Antibody variants against a Spirochaetales NADH dehydrogenase

The starting design is an antibody Fv that sits against an NADH dehydrogenase from Spirochaetales, possibly a single domain of it, mainly through CDR-L2 and CDR-H3.

Target sequence: MTTITVCMGSSCYSKGNSQNAEIIQRFIKNNNLTDTVVVKGSLCSEQCKLGPNIKINDKFFSNVLPETIEGLLERELGINK

Starting design: VH: QVQLVQSGAEVKKPGASVKVSCKGSGYTFTDGYIHWVRQAPGQRLEWIGEIDPKDGDTKYNQKFKGRVTLTVDISASTAYMELSSLRSEDTAVYYCARSLNKGNPAFDIWGQGTLVTVSS VL: DVVMTQSPLSLPVTPGEPASISCRSSQSLVGSDGSNYLNWYLQKPGQSPQLLIYGAFLLMSGVPDRFSGSGSGTDFTLKISRVEAEDVGVYYCMQHHQTPYTFGQGTKVEIK

A model of the two together, with the target as the first chain:
């Protein structure tokens, strides 16, 4: 079971995490991962300055852009395309 | 640890005013908006308005236009809602709620609610 | 004002069974960023509302994985895969696409 956490803080969301969240949801559906991956939201306390921030299980990723997030997901979830 | 604590219940007569306070703690008060939402007995939640603590900028639900005033005291980390010309229909629990998102509200922290009863 | 309509308004469930709540808006809730500006709140008996789901599908911290949200545009659904006793209360959808922000009527979930 993999948990992807999207930072919903004002800085992260305005810099692209709202788009990233939609991309993550589509990626999970299109790759039949709905039973193995959970998408959560978090209101970051103070780390939004590094944003947009995504966490995959215990791994923290900063400056994740909509243009690059699918590559990140493929790598971290073991999807070979 | 992050919390919003509201003032106690109020009983008012029609035509009076009420002022409810909402004190924030455990976070930087100016980092987000304070919203006010009410719930009359057995009714849905109803958004009243919002205030940006940084500059006091407000938006109001048109339904309450002219009767509601939202203010803040930054030094006390406290927001206030004043509702005037009270009617029996204003009997409700009044909540304050925080949103760190300044255009996409996510009411992640709510006050405990303040019962305002308006009766003759 | 954007009108939010929930169904059913009352939902008695057996523990361990799934539950599904529908929410429909009178206007599209899709913003220019492609996000759906819809949240779900739960008000447990005697408590303040709590945010369950943001942006139609993002589960908030501390919300069990048995909750899920879906939908887009004007039609949205909250699902509980296996209802537990702690899930009782009134569920509200809320649009935050435009002011005034508006809530649905609520769906009262009870254990039967």
């Amino acid at each position: 079971m993999t948990t992807i956490t999207v930072c919903m803080g004002s800085s992260c969301y305005s810099k692209g995490n709202s788009q990233n969240a939609e991309i993550i949801q589509r990626f999970i559906k299109n790759n039949n991962l709905t039973d193995t991956v959970v998408v959560k939201g978090s209101l970051c306390s103070e780390q939004c300055k590094l944003g947009p921030n995504i966490k995959i299980n215990d791994k923290f990723f900063s400056n994740v852009l909509p243009e690059t997030i699918e590559g990140l997901l493929e790598r971290e979830l073991g999807i070979n395309k | 640890q992050v919390q919003l604590v509201q003032s106690g219940a109020e009983v008012k007569k029609p035509g009076a005013s009420v002022k409810v306070s909402c004190k924030g703690s455990g976070y930087t008060f100016t980092d987000g908006y304070i919203h006010w939402v009410r719930q009359a007995p057995g009714q849905r939640l109803e958004w009243i308005g919002e205030i940006d603590p940084k500059d006091g900028d407000t938006k109001y639900n048109q339904k309450f236009k002219g009767r509601v005033t939202l203010t803040v005291d930054i030094s006390a980390s406290t927001a206030y809602m004043e509702l005037s010309s009270l009617r029996s229909e204003d009997t409700a629990v009044y909540y304050c709620a925080r949103s760190l998102n300044k255009g996409n509200p996510a009411f992640d922290i709510w006050g405990q609610g303040t019962l305002v009863t308006v009766s003759s | 004002d954007v009108v939010m309509t929930q169904s059913p308004l009352s939902l008695p469930v057996t523990p361990g069974e799934p539950a599904s709540i529908s929410c429909r808006s009178s206007q599209s809730l899709v913003g220019s960023d492609g996000s759906n500006y819809l949240n779900w709140y739960l008000q447990k008996p005697g408590q303040s509302p709590q945010l369950l789901i943001y942006g139609a599908f993002l589960l908030m911290s501390g919300v069990p994985d048995r909750f899920s949200g879906s939908g887009s545009g004007t039609d949205f659904t909250l699902k509980i895969s296996r209802v537990e006793a702690e899930d009782v209360g009134v569920y509200y959808c809320m649009q935050h696409h435009q002011t005034p922000y508006t809530f649905g009527q609520g769906t009262k979930v009870e254990i039967k």

Numbering runs sequentially along each chain. Every structure here, and every gain, loss or tie, is estimated by computation and has not been measured.

In CDR-L2, light Phe57 rests on a target helix, light Leu58 lies between that helix and the target's strands, and light Leu59 pairs its backbone with target Gly41. From CDR-H3, heavy Leu100 and Asn101 hydrogen-bond to the stretch around target Met8 and Ser10. Light Tyr54 covers target Met8 and Tyr13, while light Asp65 forms a salt bridge with target Lys40. Each mutant is built on and compared with the template, meaning the best design so far.

1. Problem: Heavy p.Asp52Lys in CDR-H2 and light p.Gln98Lys in CDR-L3 replace residues with no lasting target contact. What does the added positive charge do? Solution: The mutant scores level with the template, which is kept. Neither lysine engages the target, probably explaining the tolerance, although heavy Asn101 loses its hydrogen bond to the target Ser10 backbone.

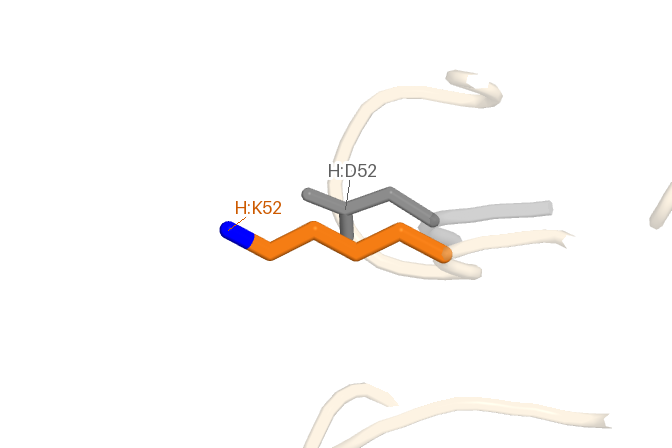
Heavy p.Asp52Lys is shown with the old side chain gray and the new one orange; target residues, blue in close-ups, are too distant to appear here. Only one of the repeated predictions is pictured each time, with dashes for its possible hydrogen bonds; the description keeps to bonds found in a majority of the models.

2. Problem: Light p.Gly34Tyr puts an aromatic ring on a CDR-L1 position that only grazes target Glu22. How does the mutant fare? Solution: The modelled interaction is about the same, and the template stays. Tyrosine also just grazes target Glu22, so its bulk seems to add little useful surface.

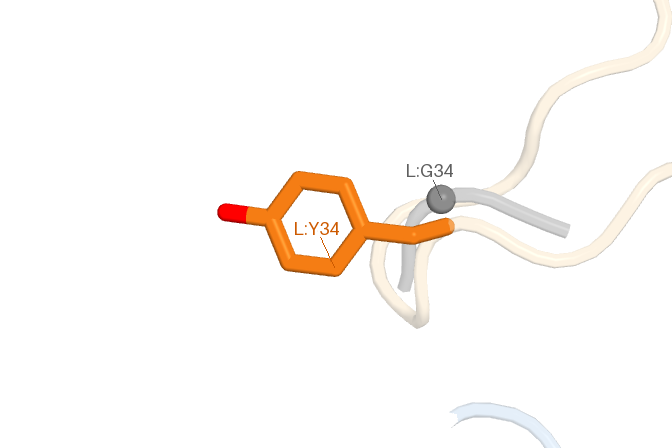
Light p.Gly34Tyr is shown, with no target residue near enough to draw.

3. Problem: Light p.Asp33Gln replaces a CDR-L1 carboxylate that hydrogen-bonds to target Ser18. What follows from a longer, neutral side chain? Solution: It is expected neither to help nor to hurt, and is not adopted. Glutamine trades the bond for faint contact with target Ser14, Gly16, Ser18 and Gln19, suggesting that this bond contributes little.

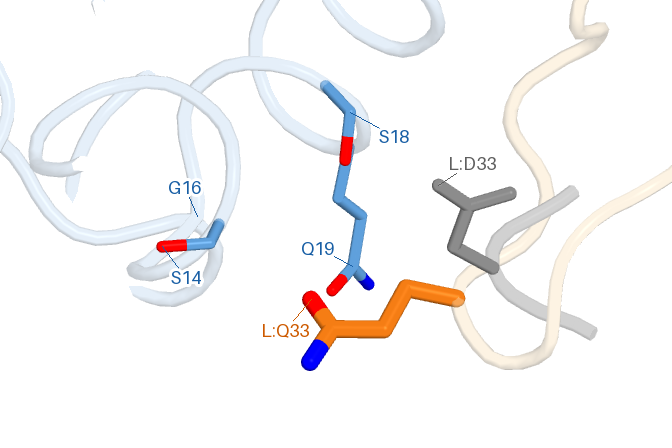
Light p.Asp33Gln is shown beside target Ser14, Gly16, Ser18 and Gln19.

4. Problem: Heavy p.Asn101Thr comes with light p.Leu58Ile. The asparagine bonds to the backbone of target Met8 and Ser10, and the leucine nestles among target Val6, Met8, Ala21, Val39 and Lys40. What is the net effect? Solution: The pair roughly ties with the template and is set aside. Threonine only skims target Met8 and Ser10, isoleucine packs against target Lys40 alone, and light Ser61 gains a backbone hydrogen bond with target Gly41. Gains may offset losses, but the individual effects cannot be separated.

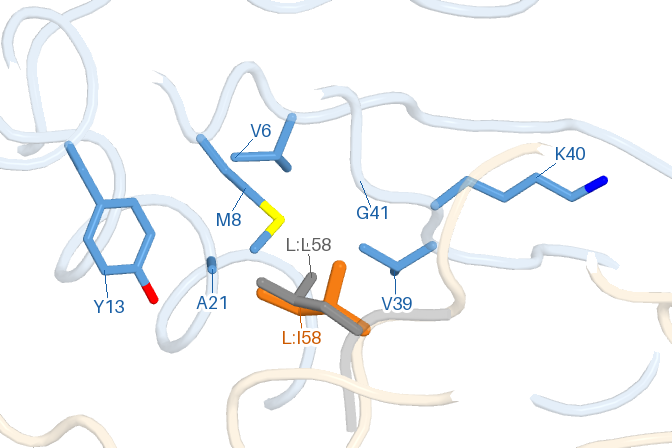
Light p.Leu58Ile is shown among target residues including Val6, Met8, Ala21, Val39 and Lys40.

5. Problem: Light p.Tyr37Lys exchanges a CDR-L1 ring that has no stable target contact for a flexible cation. Does the ranking move? Solution: The mutant scores above the template and replaces it. Lysine makes no stable contact either, but the backbone of neighbouring light Asn36 now hydrogen-bonds to target Glu22. The benefit may be indirect, arising from how the loop settles.

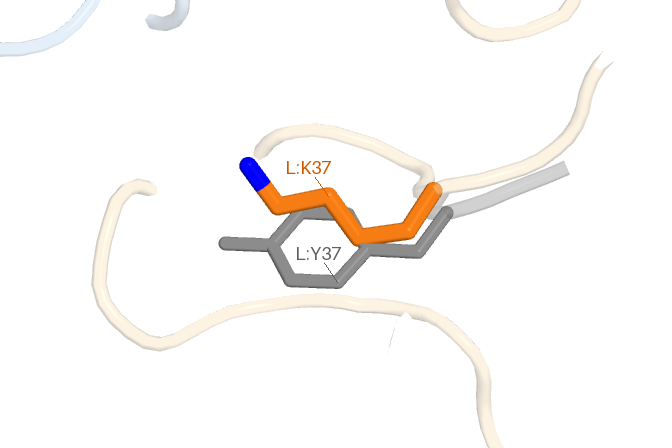
Light p.Tyr37Lys is shown, with no target residue within drawing range.

6. Problem: Heavy p.Asn104Leu makes a polar CDR-H3 residue, with no persistent hold on the target, hydrophobic. What is predicted? Solution: The modelled interaction gets stronger, and the substitution is carried forward. Leucine lies against target Met8 and Tyr13. Light Lys37 and the heavy Gly103 backbone gain hydrogen bonds to target Tyr13, while light Tyr54 leaves that ring and bonds to the target Gly41 backbone. Light Met60 loses contact with target Met8. Burying the nonpolar patch, together with the new bonds around it, probably explains the gain.

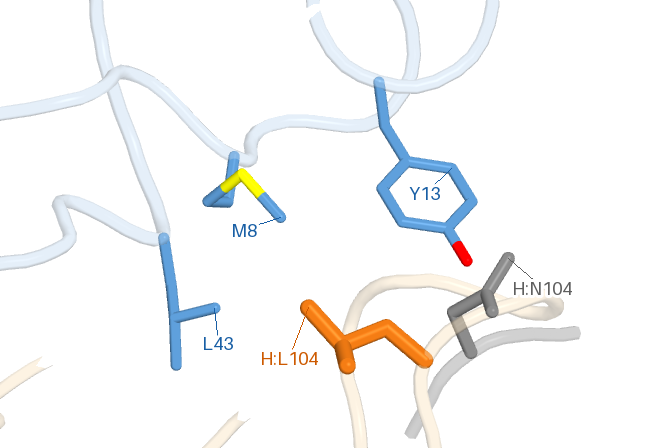
Heavy p.Asn104Leu is shown with target Met8, Tyr13 and Leu43.

7. Problem: Light p.Tyr54Asn shortens a framework residue that covers target Met8, Gly41 and Leu43 and bonds to the backbone of target Gly41 and Ser42. How does the amide compare? Solution: It is expected to hurt, so tyrosine stays. Asparagine reaches only target Met8, nearby packing shifts, and heavy Gly103 loses its bond to target Tyr13. The amide is probably too short to supply both the ring's surface and the hydroxyl's reach.

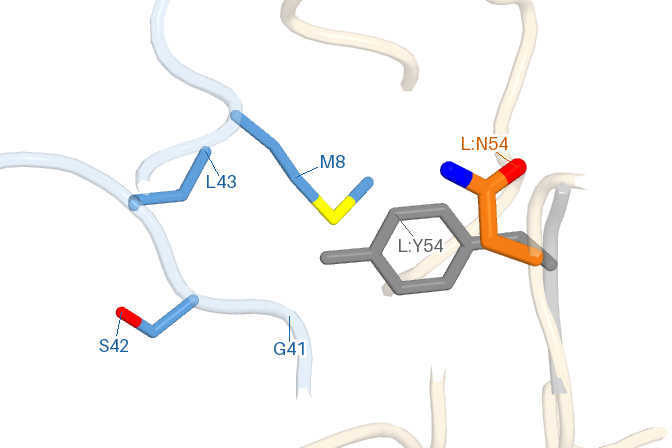
Light p.Tyr54Asn is shown with target Met8, Gly41, Ser42 and Leu43.

8. Problem: Light p.Met60Glu places an acid in CDR-L2 where methionine leans on target Leu43. What happens? Solution: This mutant scores above the template and takes its place. Glutamate hardly meets target Leu43, heavy Leu100 picks up packing there, and the salt bridge between light Asp65 and target Lys40 disappears. These contacts do not clearly explain the improvement.

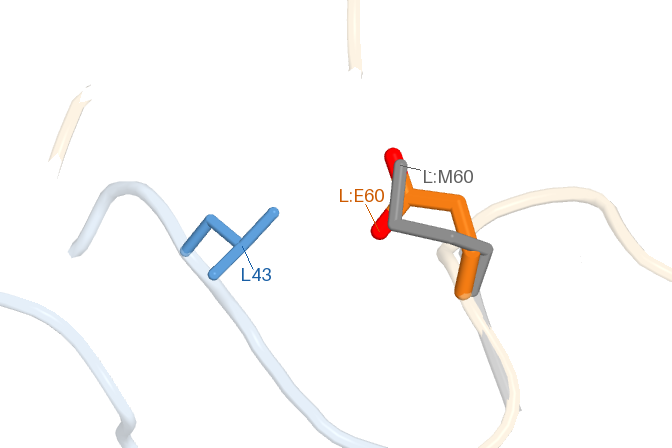
Light p.Met60Glu is shown next to target Leu43.

9. Problem: Light p.Ser35Arg brings a long, positive side chain to a CDR-L1 site in marginal contact with target Ser18 and Glu22. How does the interaction respond? Solution: The modelled interaction gets much weaker, and serine is retained. Arginine presses on both residues and forms a salt bridge with target Glu22, and heavy Leu100 reaches target Cys44. However, light Asp33 switches its bond from target Ser18 to Tyr13, and light Leu58 loses target Val6 and Lys40. Accommodating arginine appears to disturb contacts worth more than the new charge pair.

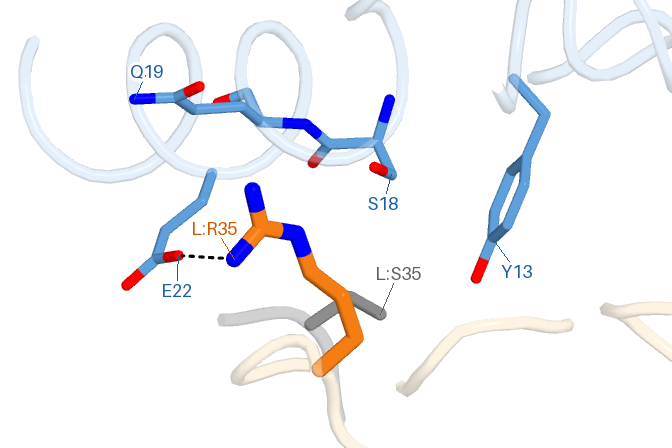
Light p.Ser35Arg is shown with target Tyr13, Ser18, Gln19 and Glu22.

10. Problem: Light p.Tyr54Leu and light p.Phe57Gln are made together. The tyrosine packs and bonds around target Met8 and Gly41 to Leu43, and the phenylalanine spans target Ala21, Glu22, Gln25 and Val39. Where does the mutant rank? Solution: It scores far below the template and is dropped. Leucine keeps target Met8 and Leu43 but lacks the hydrogen bonds. Glutamine holds only target Gln25, through packing and a backbone bond, and contacts shift in CDR-H3 and at light Leu58. The loss of either ring could contribute.

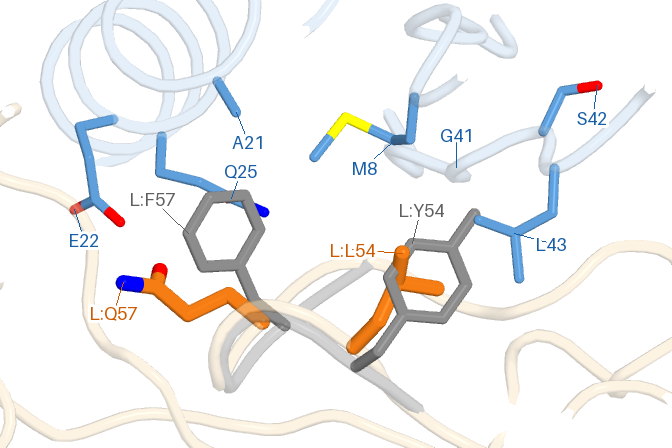
Light p.Tyr54Leu and p.Phe57Gln are shown with target Met8, Ala21, Glu22, Gln25, Gly41, Ser42 and Leu43.

11. Problem: Light p.Phe57Val, alone, keeps a hydrophobic residue at the site facing target Ala21, Glu22, Gln25 and Val39. What is the result? Solution: It is expected to hurt greatly, and the template is unchanged. Valine contacts only target Gln25, and light Leu58 slips off target Gly41. Hydrophobicity alone seems insufficient without a broad ring to span the helix surface.

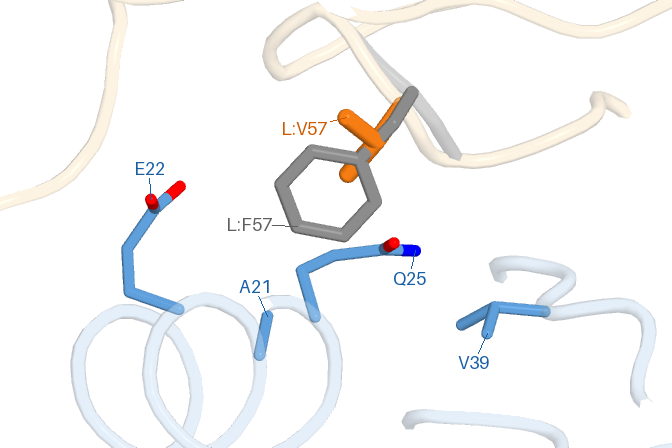
Light p.Phe57Val is shown with target Ala21, Glu22, Gln25 and Val39.

12. Problem: Heavy p.Leu100Val trims a CDR-H3 residue that touches target Leu43 and bonds through its backbone to target Ser10. Does length matter here? Solution: The prediction is essentially unchanged, and leucine remains. Valine preserves both interactions, plausibly because the bond needs only the main chain and a shorter aliphatic group still reaches its partner.

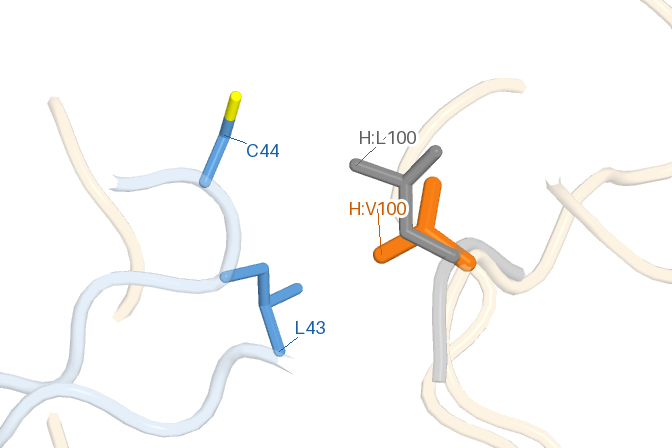
Heavy p.Leu100Val is shown near target Leu43 and Cys44.

13. Problem: Heavy p.Asp57Glu lengthens a CDR-H2 acid that has no regular partner on the target. What effect is expected? Solution: The mutant scores about even with the template, which stands. Glutamate keeps the charge and likewise finds no partner, so the interface probably sees little difference.

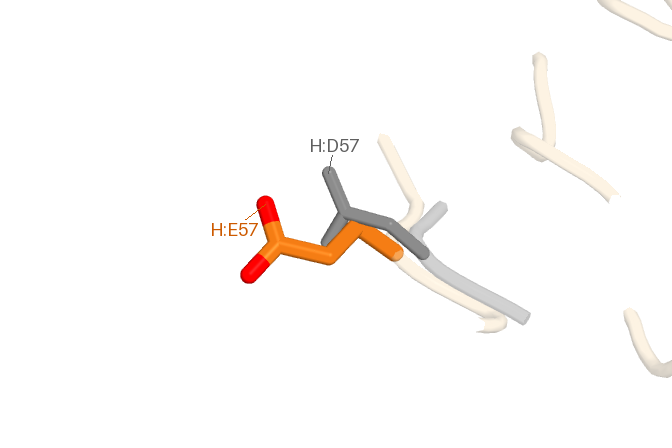
Heavy p.Asp57Glu is shown, with no target residue close enough to include.

14. Problem: Light p.Leu58His sets an imidazole where leucine meets target Val6, Met8, Ala21, Lys40 and Gly41. How does it compare? Solution: The mutant scores far below the template and is discarded. No reliable pose emerges, so its contacts are unknown. A rigid, polar ring is likely a poor match for this largely nonpolar site.

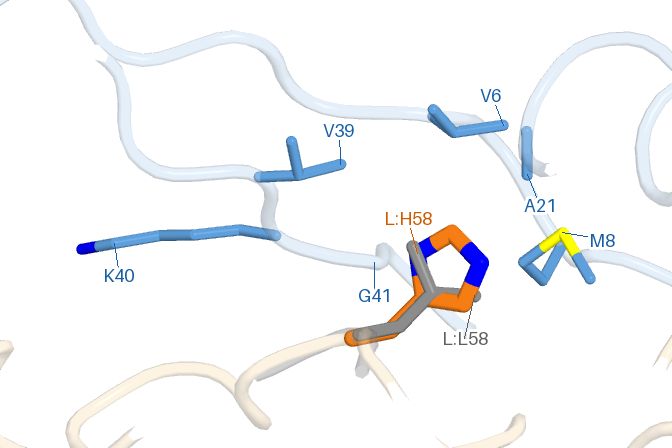
Light p.Leu58His is overlaid on the template's pose, with target Val6, Met8, Ala21, Val39, Lys40 and Gly41.

15. Problem: Light p.Gly55Leu and light p.Ser61Lys enlarge CDR-L2 residues that brush target Glu22 and Gly41, respectively. What does the extra bulk do? Solution: The modelled interaction holds about steady, and neither substitution is kept. Leucine skims target Met8, Tyr13 and Ser18, and lysine still only brushes target Gly41, so neither appears to add firm packing.

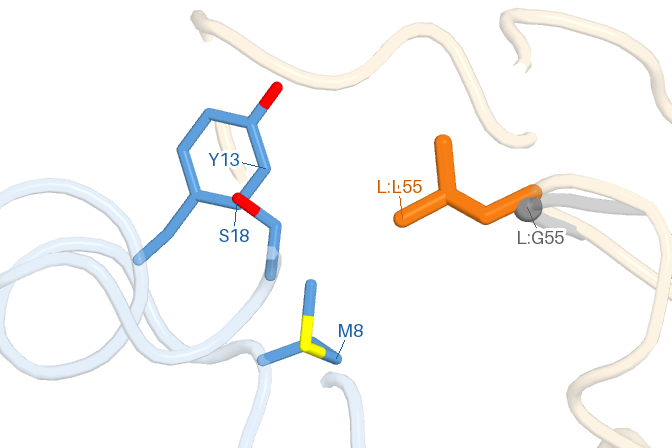
Light p.Gly55Leu is shown with target Met8, Tyr13 and Ser18.

16. Problem: Heavy p.Asn101Thr is paired with light p.Ser61Glu. In this template the asparagine bonds to the target Met8 backbone and rests on target Tyr13, while the serine lightly touches target Gly41. How does the pair fare? Solution: It is expected to help, and the mutant becomes the template. Threonine keeps those contacts and adds packing against target Gly9 and Ser10, while glutamate sits loosely by target Thr5, Gly41 and Ser42. A closer CDR-H3 fit or the added charge may contribute, but neither substitution is tested alone.

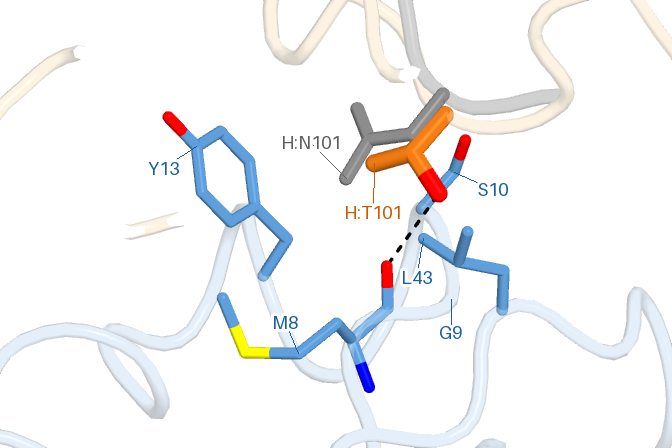
Heavy p.Asn101Thr is shown with target Met8, Gly9, Ser10, Tyr13 and Leu43.

The best design overall is mutant 16, carrying heavy p.Asn101Thr and p.Asn104Leu with light p.Tyr37Lys, p.Met60Glu and p.Ser61Glu. It scores far above the start, and its interface is predicted with confidence.

Final design: VH: QVQLVQSGAEVKKPGASVKVSCKGSGYTFTDGYIHWVRQAPGQRLEWIGEIDPKDGDTKYNQKFKGRVTLTVDISASTAYMELSSLRSEDTAVYYCARSLTKGLPAFDIWGQGTLVTVSS VL: DVVMTQSPLSLPVTPGEPASISCRSSQSLVGSDGSNKLNWYLQKPGQSPQLLIYGAFLLEEGVPDRFSGSGSGTDFTLKISRVEAEDVGVYYCMQHHQTPYTFGQGTKVEIK

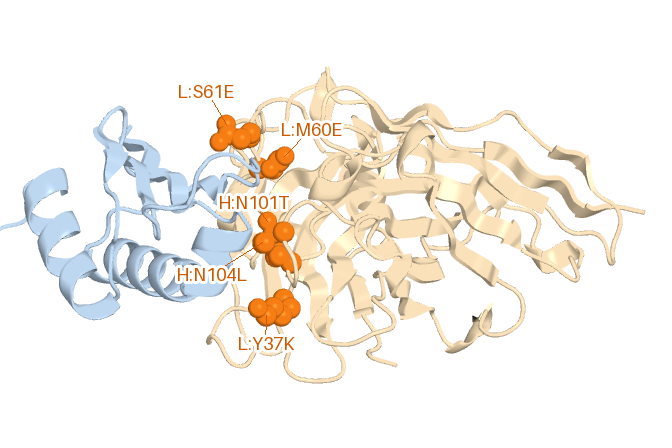
The whole final complex is shown with the target pale blue, the binder pale orange and side chains that differ from the start as orange spheres.

Against this target, the predictions favor an interface built on light positions 54, 57 and 58: a tyrosine that both packs and bonds to the backbone at target Gly41 and Ser42, a broad aromatic ring over the helix at target Ala21 to Gln25, and a leucine among target Val6, Met8 and Ala21. Backbone pairing by light Leu59 accompanies them. In CDR-H3 they favor a hydrophobic side chain at heavy 104 against target Met8 and Tyr13, while heavy 100 accepts leucine or valine. They also prefer light Lys37, light Glu60, and heavy Thr101 together with light Glu61, for less certain reasons. They disfavor shrinking the rings at light 54 and 57, placing histidine at light 58, and introducing arginine at light 35, even though it offers a salt bridge.